A nanobody against a DUF4286 protein from Cyclonatronum

The target is a DUF4286 family protein from Cyclonatronum, possibly a single domain of it.

Target sequence: MHLYVVSIHIQKAAESRWVAWMTETHIPEVLDTGLFHGCRMFRSELQHREGYTTYRMHYTLKSRQAFDTYEKVFAPALRNSAPPEFTGRFTAERDLLEMVEE

Its site comprises helical residues T25, P28, E29, L31, D32, T33, T69, K72, V73, F74, A77 and L78, and loop residues G34, L35 and K62. The binder is a 121-residue nanobody.

Starting sequence: QVQLQESGGGLVQPGGSLRLSCAASGRTSNIRLMSWFRQAPGKEREFVAVALLRYGRAFYADSVQGRFTVSRDDAKNTVYLQMNSLKPEDTAVYYCAIQFRDQGPDDYDYWGQGTQVTVSS

Folding the sequences together gives this model.
Amino acid sequence: MHLYVVSIHIQKAAESRWVAWMTETHIPEVLDTGLFHGCRMFRSELQHREGYTTYRMHYTLKSRQAFDTYEKVFAPALRNSAPPEFTGRFTAERDLLEMVEE
Amino acid sequence: QVQLQESGGGLVQPGGSLRLSCAASGRTSNIRLMSWFRQAPGKEREFVAVALLRYGRAFYADSVQGRFTVSRDDAKNTVYLQMNSLKPEDTAVYYCAIQFRDQGPDDYDYWGQGTQVTVSS
């Protein structure tokens, strides 16, 4: 099993609108690619960054090949799809994890 | 059951344009996406473009980005591929395919018969 993890550090002033966009539009669109089983969205309680809130999205991939398809076909457009009001208001870090133990 | 019918292929000179259509009929509810693929003689079928029907966003292979545009007519369950600035390398049989929302990755439920596009000087 592979887990695609996206960590977002969003400015507190834009956080509520960003969460609404993420949950109502962006995450559903990523899932609509058909490449993931689902997504769980978490707010970090221990990672602190002055003026920011950290969220981690855990996308469960249907296969390793699904990640290659996502990166080649969908990711360039989807990663640049945030409304202009969020420009400069968040940063992102991404990782692909392979499960080694259940 | 769903049937897919491609049309609009033909012979065109380099730099020309063609518009392909893919019409879906039958049980068309719950379609997640409609895609265009192409296959040149002796080559594997390759991805060209895809439209996510729920959100209307389209995605393209690097080789066609900026030259090809996908559009939709939801009332007719039809997706179009506008192909501009055609090159000899675009010569292929073009197929459309659909995936329903309850299918796994890379699994397409139905494929069209294909339409030939030939770009020749």

Numbering runs sequentially along each chain, without an antibody scheme. Mutations are always the binder's, and the starting design is the first running best. Every structure and every verdict on binding here is computed, not measured.

Trial 1. L52G/R57K/F59L/P105V changes four contacts: L52 rests on target T33 and F74, R57 forms a salt bridge with target E29, F59 covers target V73, F74, A77 and L78, and P105 touches target A66. With these mutations, predicted association deteriorates sharply. No reliable pose emerges. Shrinking two hydrophobic side chains may uncover target F74, but the four effects cannot be separated.

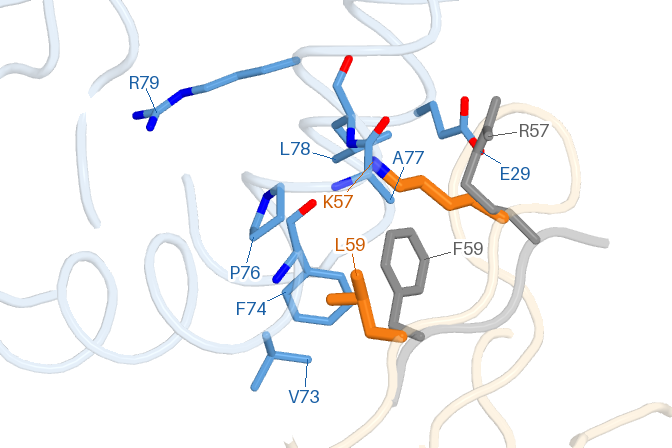
F59L and R57K, overlaid on the earlier pose near target E29, V73, F74 and L78, with old side chains gray, new ones orange and target residues blue. The close-ups each come from a single predicted structure, whose polar contacts are dashed; a bond that most other predictions lack is treated as absent in the text.

Trial 2. In R32S/L52V/Y55S/D106K, binder R32 starts against target D32 and G34, L52 against target T33 and F74, and Y55 against target P28, E29 and D32, while D106 grazes target T69. The set appears to impair predicted binding severely. The model cannot place this variant with confidence; three smaller side chains may leave too little contact surface.

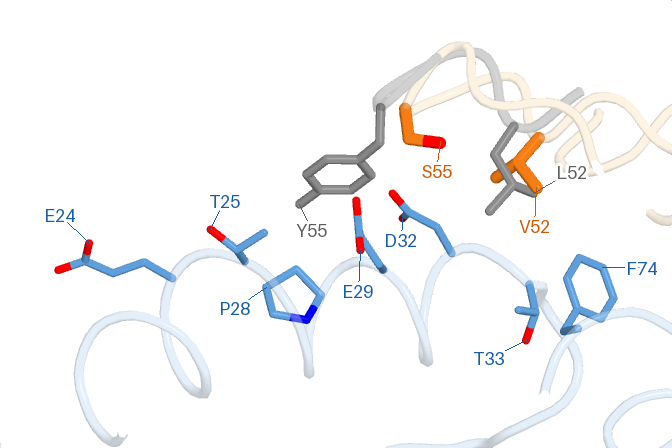
Y55S and L52V beside target P28, E29, D32, T33 and F74.

Trial 3. R32V/F59Y/G104S/P105S replaces R32, on target D32 and G34; F59, on the hydrophobic patch around target F74; G104, which has no lasting contact; and P105, on target A66. Modelling suggests poorer binding. The pose is uncertain, so contacts offer no explanation.

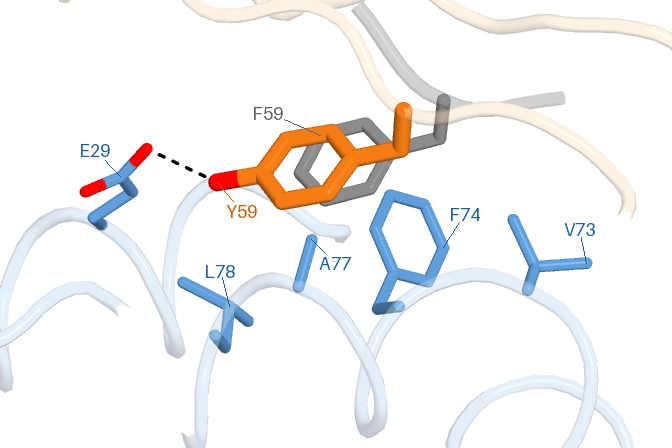
F59Y beside target V73, F74, A77 and L78.

Trial 4. R32L/R54S/Y55F/F59Y alters binder R32, R54 and Y55, which all touch target D32, and F59 on the hydrophobic patch. The variant is predicted to come out far behind the running best, with no trustworthy pose. Removing two arginines beside an aspartate could be costly, though neither is tested alone.

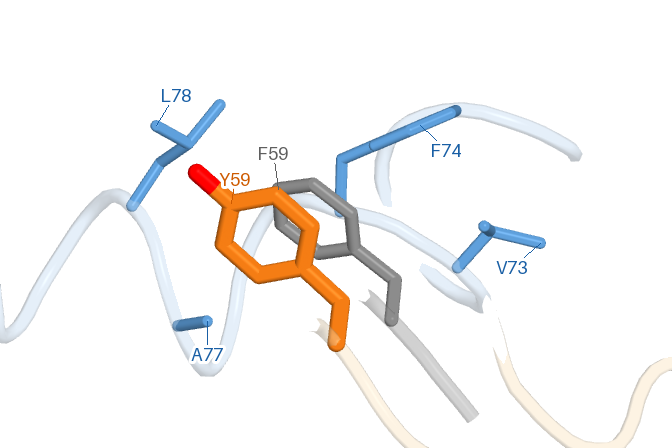
F59Y with target V73, F74, A77 and L78.

Trial 5. In V50A/F59I/P105F/D106E, V50 and F59 initially share target F74, P105 meets target A66, and D106 brushes target T69. With this set, modelled association deteriorates greatly. No dependable complex is found. Trimming both V50 and F59 may weaken the hydrophobic packing, but the CDR3 mutations could also contribute.

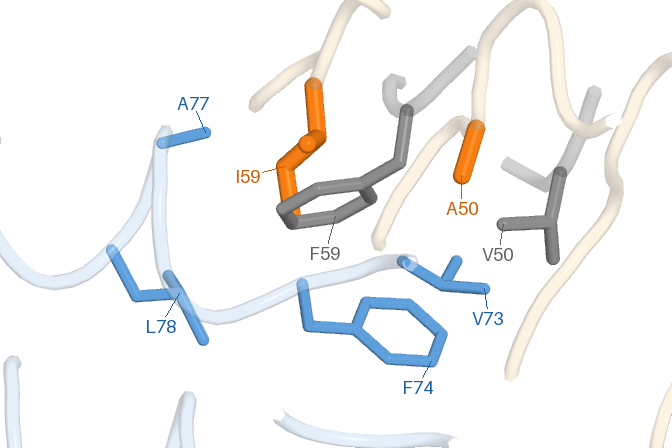
F59I and V50A facing target V73, F74, A77 and L78.

Trial 6. L33R/Y55F/Q99S/P105F replaces L33 and Q99, both only skimming target T33 (Q99 also G34); Y55, on target P28, E29 and D32; and P105, on target A66. It appears to improve predicted binding greatly, and all four mutations are carried forward. Binder R33 hydrogen-bonds to the backbone of target T33, F55 adds target T25 to its contacts, and S99 makes no steady contact. F105 lies against target L35, T69 and F74 and forms a backbone-to-backbone hydrogen bond with target G34. Binder R54 and L52 gain a salt bridge and packing, respectively, with target D32, which binder R32 stops packing against. Added burial and hydrogen bonding plausibly help, but no single mutation can take the credit. Y55F and P105F have each appeared in a losing set, which shows how little a group's outcome says about one member.

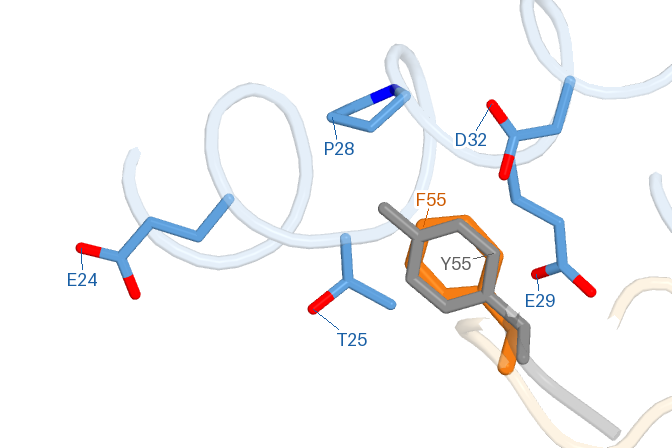
Y55F beside target T25, P28, E29 and D32.

Trial 7. R33N/F55N/R57W/F105D changes R33, bonded to the backbone of target T33; F55, spanning target T25 to D32; R57, paired with target E29; and F105, on target G34, L35, T69 and F74. The calculation suggests much poorer binding. The pose shifts: N33 bonds to the backbone of target D32, N55 to target E29, W57 lies on target A77, L78 and S81, and D105 meets target H37. Binder D62 gains a salt bridge with target K72, but L52 leaves target T33 and F59 leaves target L78. The new contacts apparently cannot replace the lost packing.

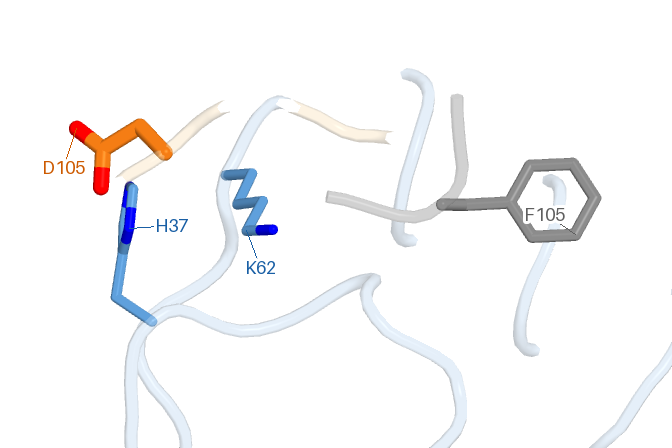
F105D near target H37 and K62, with the old binder superimposed on the new pose.

Trial 8. F105L alone replaces the ring that sits on target L35, T69 and F74, at the position whose backbone bonds to target G34. It is expected to fall far behind the running best. L105 only grazes target T33 and L35, the backbone bond disappears, and binder F55 loses target D32. Hydrophobicity alone seems insufficient: the larger, flat ring probably fills the space and holds CDR3 where its backbone can bond.

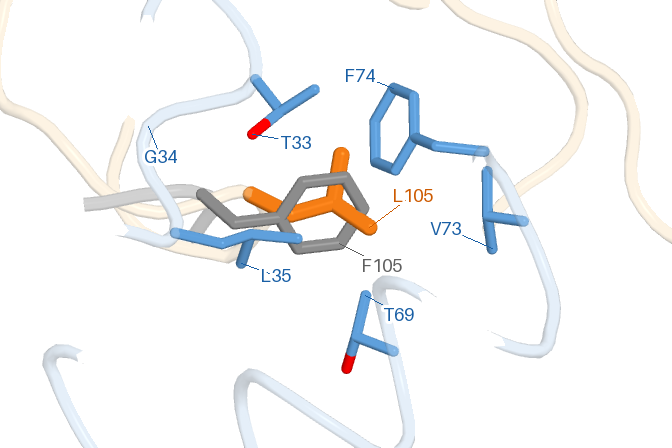
F105L among target T33, G34, L35, T69 and F74.

Trial 9. G104D adds an acid where glycine makes only glancing contact with target G34 and K62. With it, predicted association seems to hold, and the running best stays. D104 forms a salt bridge with target K62, and binder L52 picks up target F74. A surface ion pair may earn little more than it costs to strip water from its charges.

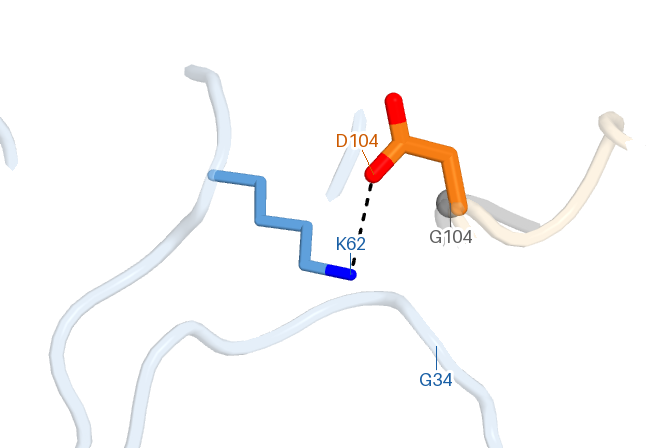
G104D beside target G34 and K62.

Trial 10. F55L replaces the ring lying across target T25, P28, E29 and D32. It appears to impair modelled binding heavily. L55 keeps only target T25 and E29. Binder R54 now touches target P28 and binder R57 bonds to the backbone of target A77, evidently without compensating. A broad ring likely covers this helix face better than a branched side chain.

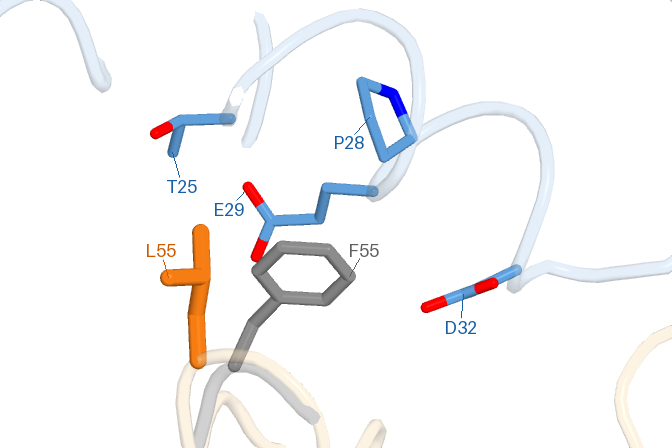
F55L against target T25, P28, E29 and D32.

Trial 11. G104R puts a long, positive side chain at the glycine that skirts target G34 and K62. Modelling suggests poorer binding. R104 makes only faint contact with target H37 and K62. Binder R32 and R33 gain contacts with target D32, but F55 loses that residue, and F105 loses both target L35 and its bond to target G34. Since aspartate is tolerated here, arginine's length or its repulsion from target K62 may be unsettling the neighbouring F105.

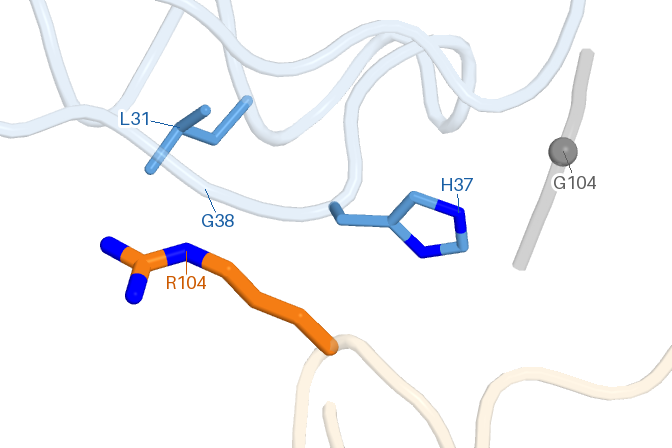
G104R near target L31, H37 and G38, with the old binder superimposed on the new pose.

Trial 12. L52Y/R54P/R57Q/F105L changes L52, on target D32 and T33; R54 and R57, salt-bridged to target D32 and E29 respectively; and F105, on target G34, L35, T69 and F74. The prediction puts it far behind the running best, without a credible pose. F105L is damaging by itself in trial 8, so this says little about the other three.

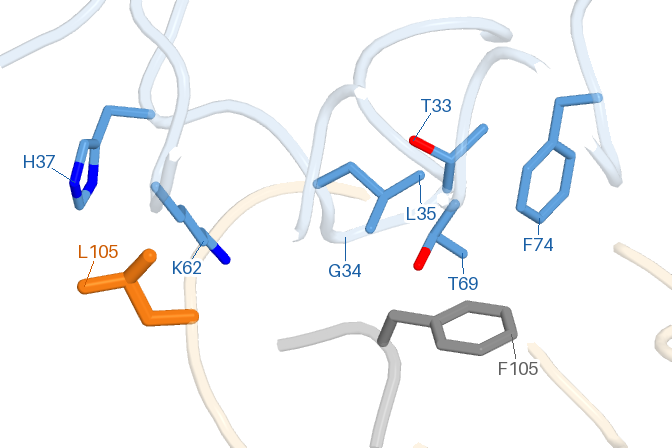
F105L, overlaid on the earlier pose near target G34, L35, T69 and F74.

Trial 13. R57S shortens the arginine that lies against target E29 and forms a salt bridge with it. With this mutation, predicted association improves, and it joins the running best. S57 makes a hydrogen bond to target E29 instead. Serine may keep a polar link without the crowding or the cost of immobilizing a long, flexible chain.

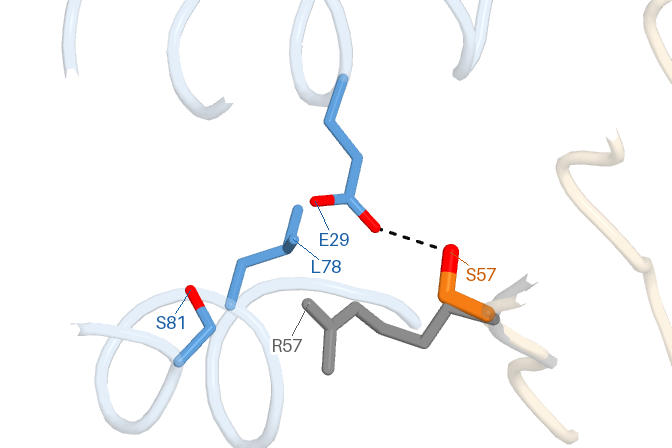
R57S near target E29, L78 and S81.

Trial 14. S57Y swaps the serine bonded to target E29 for a much larger hydroxyl-bearing residue. It appears to impair predicted binding markedly. Y57 still bonds to target E29 and also presses against it, but binder F55 loses target T25 and binder D62 loses its packing on target K72. The rigid ring probably displaces the surrounding interface, consistent with a preference for a small residue here.

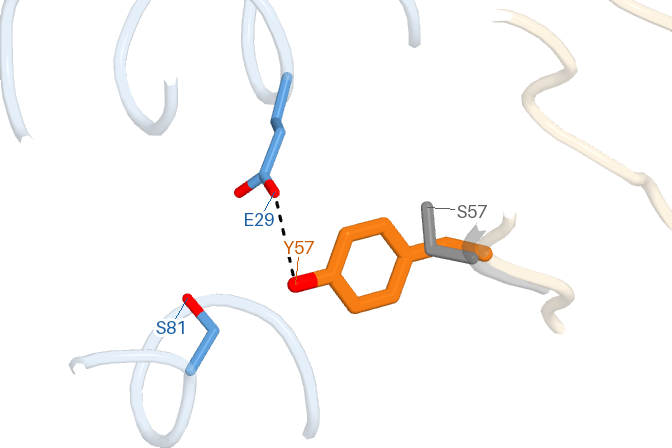
S57Y near target E29 and S81.

Trial 15. In V50K/L52Q/F59R/G104S, V50 starts on target F74, L52 on target D32 and T33, F59 on target F74, A77 and L78, and G104 loosely beside target G34 and K62. The calculation suggests far poorer binding and gives no convincing pose. Two positive charges facing a hydrophobic patch are a plausible cause, though not an isolated one.

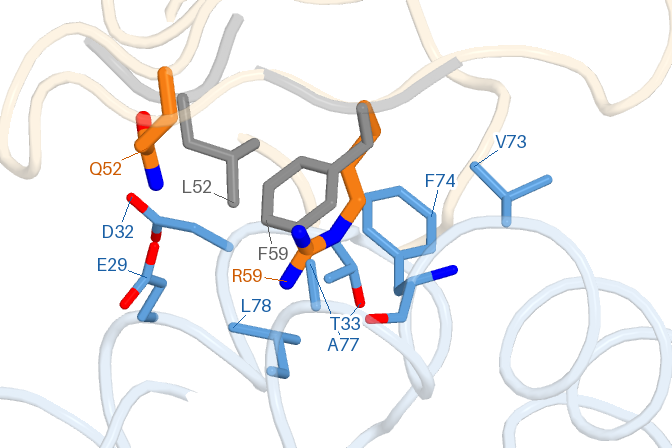
F59R and L52Q, overlaid on the earlier pose near target D32, T33, F74, A77 and L78.

Trial 16. G104D returns, now alongside S57, at the glycine that just reaches target G34 and K62. It is predicted to come out about level with the running best and is not kept. D104 both leans on target K62 and forms a salt bridge with it. Again, an added ion pair brings no evident gain.

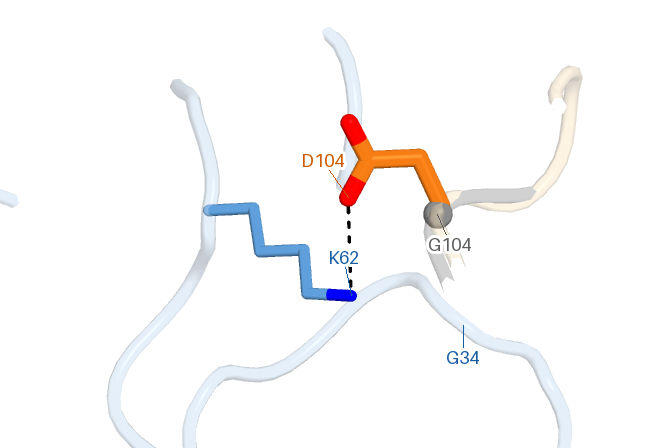
G104D with target G34 and K62.

The overall best is the design from trial 13, carrying L33R/Y55F/R57S/Q99S/P105F. Its predicted binding is far better than the start's, and its modelled interface is confident.

Final sequence: QVQLQESGGGLVQPGGSLRLSCAASGRTSNIRRMSWFRQAPGKEREFVAVALLRFGSAFYADSVQGRFTVSRDDAKNTVYLQMNSLKPEDTAVYYCAISFRDQGFDDYDYWGQGTQVTVSS

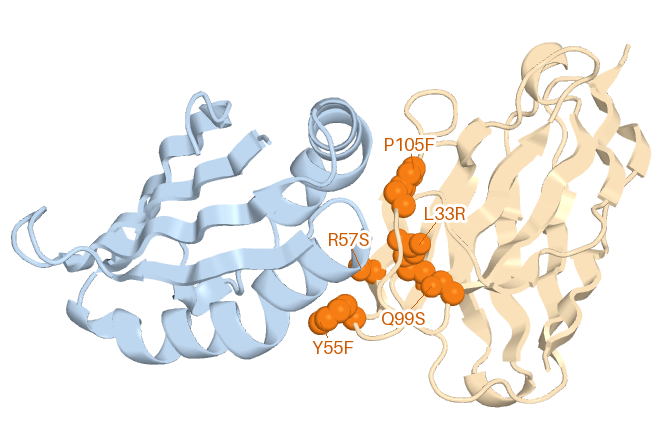
The final complex, with the target pale blue, the binder pale orange and side chains that differ from the start as orange spheres.

The predictions favor two aromatic anchors on the binder: F55 in CDR2, across target T25, P28, E29 and D32, and F105 in CDR3, on target L35, T69 and F74 with a backbone bond to target G34. Leucine is a poor substitute at either. At binder position 57 they favor a small hydrogen-bonding partner for target E29, with serine ahead of arginine and far ahead of tyrosine. Binder position 104 accepts glycine or aspartate, while arginine is best avoided.

The remaining preferences are less certain, because no single mutation tests them. Binder F47, V50 and F59 cover the hydrophobic patch of target V73, F74, A77 and L78, and L52 covers target D32 and T33. Every set that changes V50, L52 or F59 fares worse, which argues against shrinking them or making them polar. Binder R32 and R54 pair with target D32, and binder R33 bonds to the backbone of target T33. Overall, the predictions favor close-fitting rings and well-placed hydrogen bonds, and disfavor added bulk that disturbs them.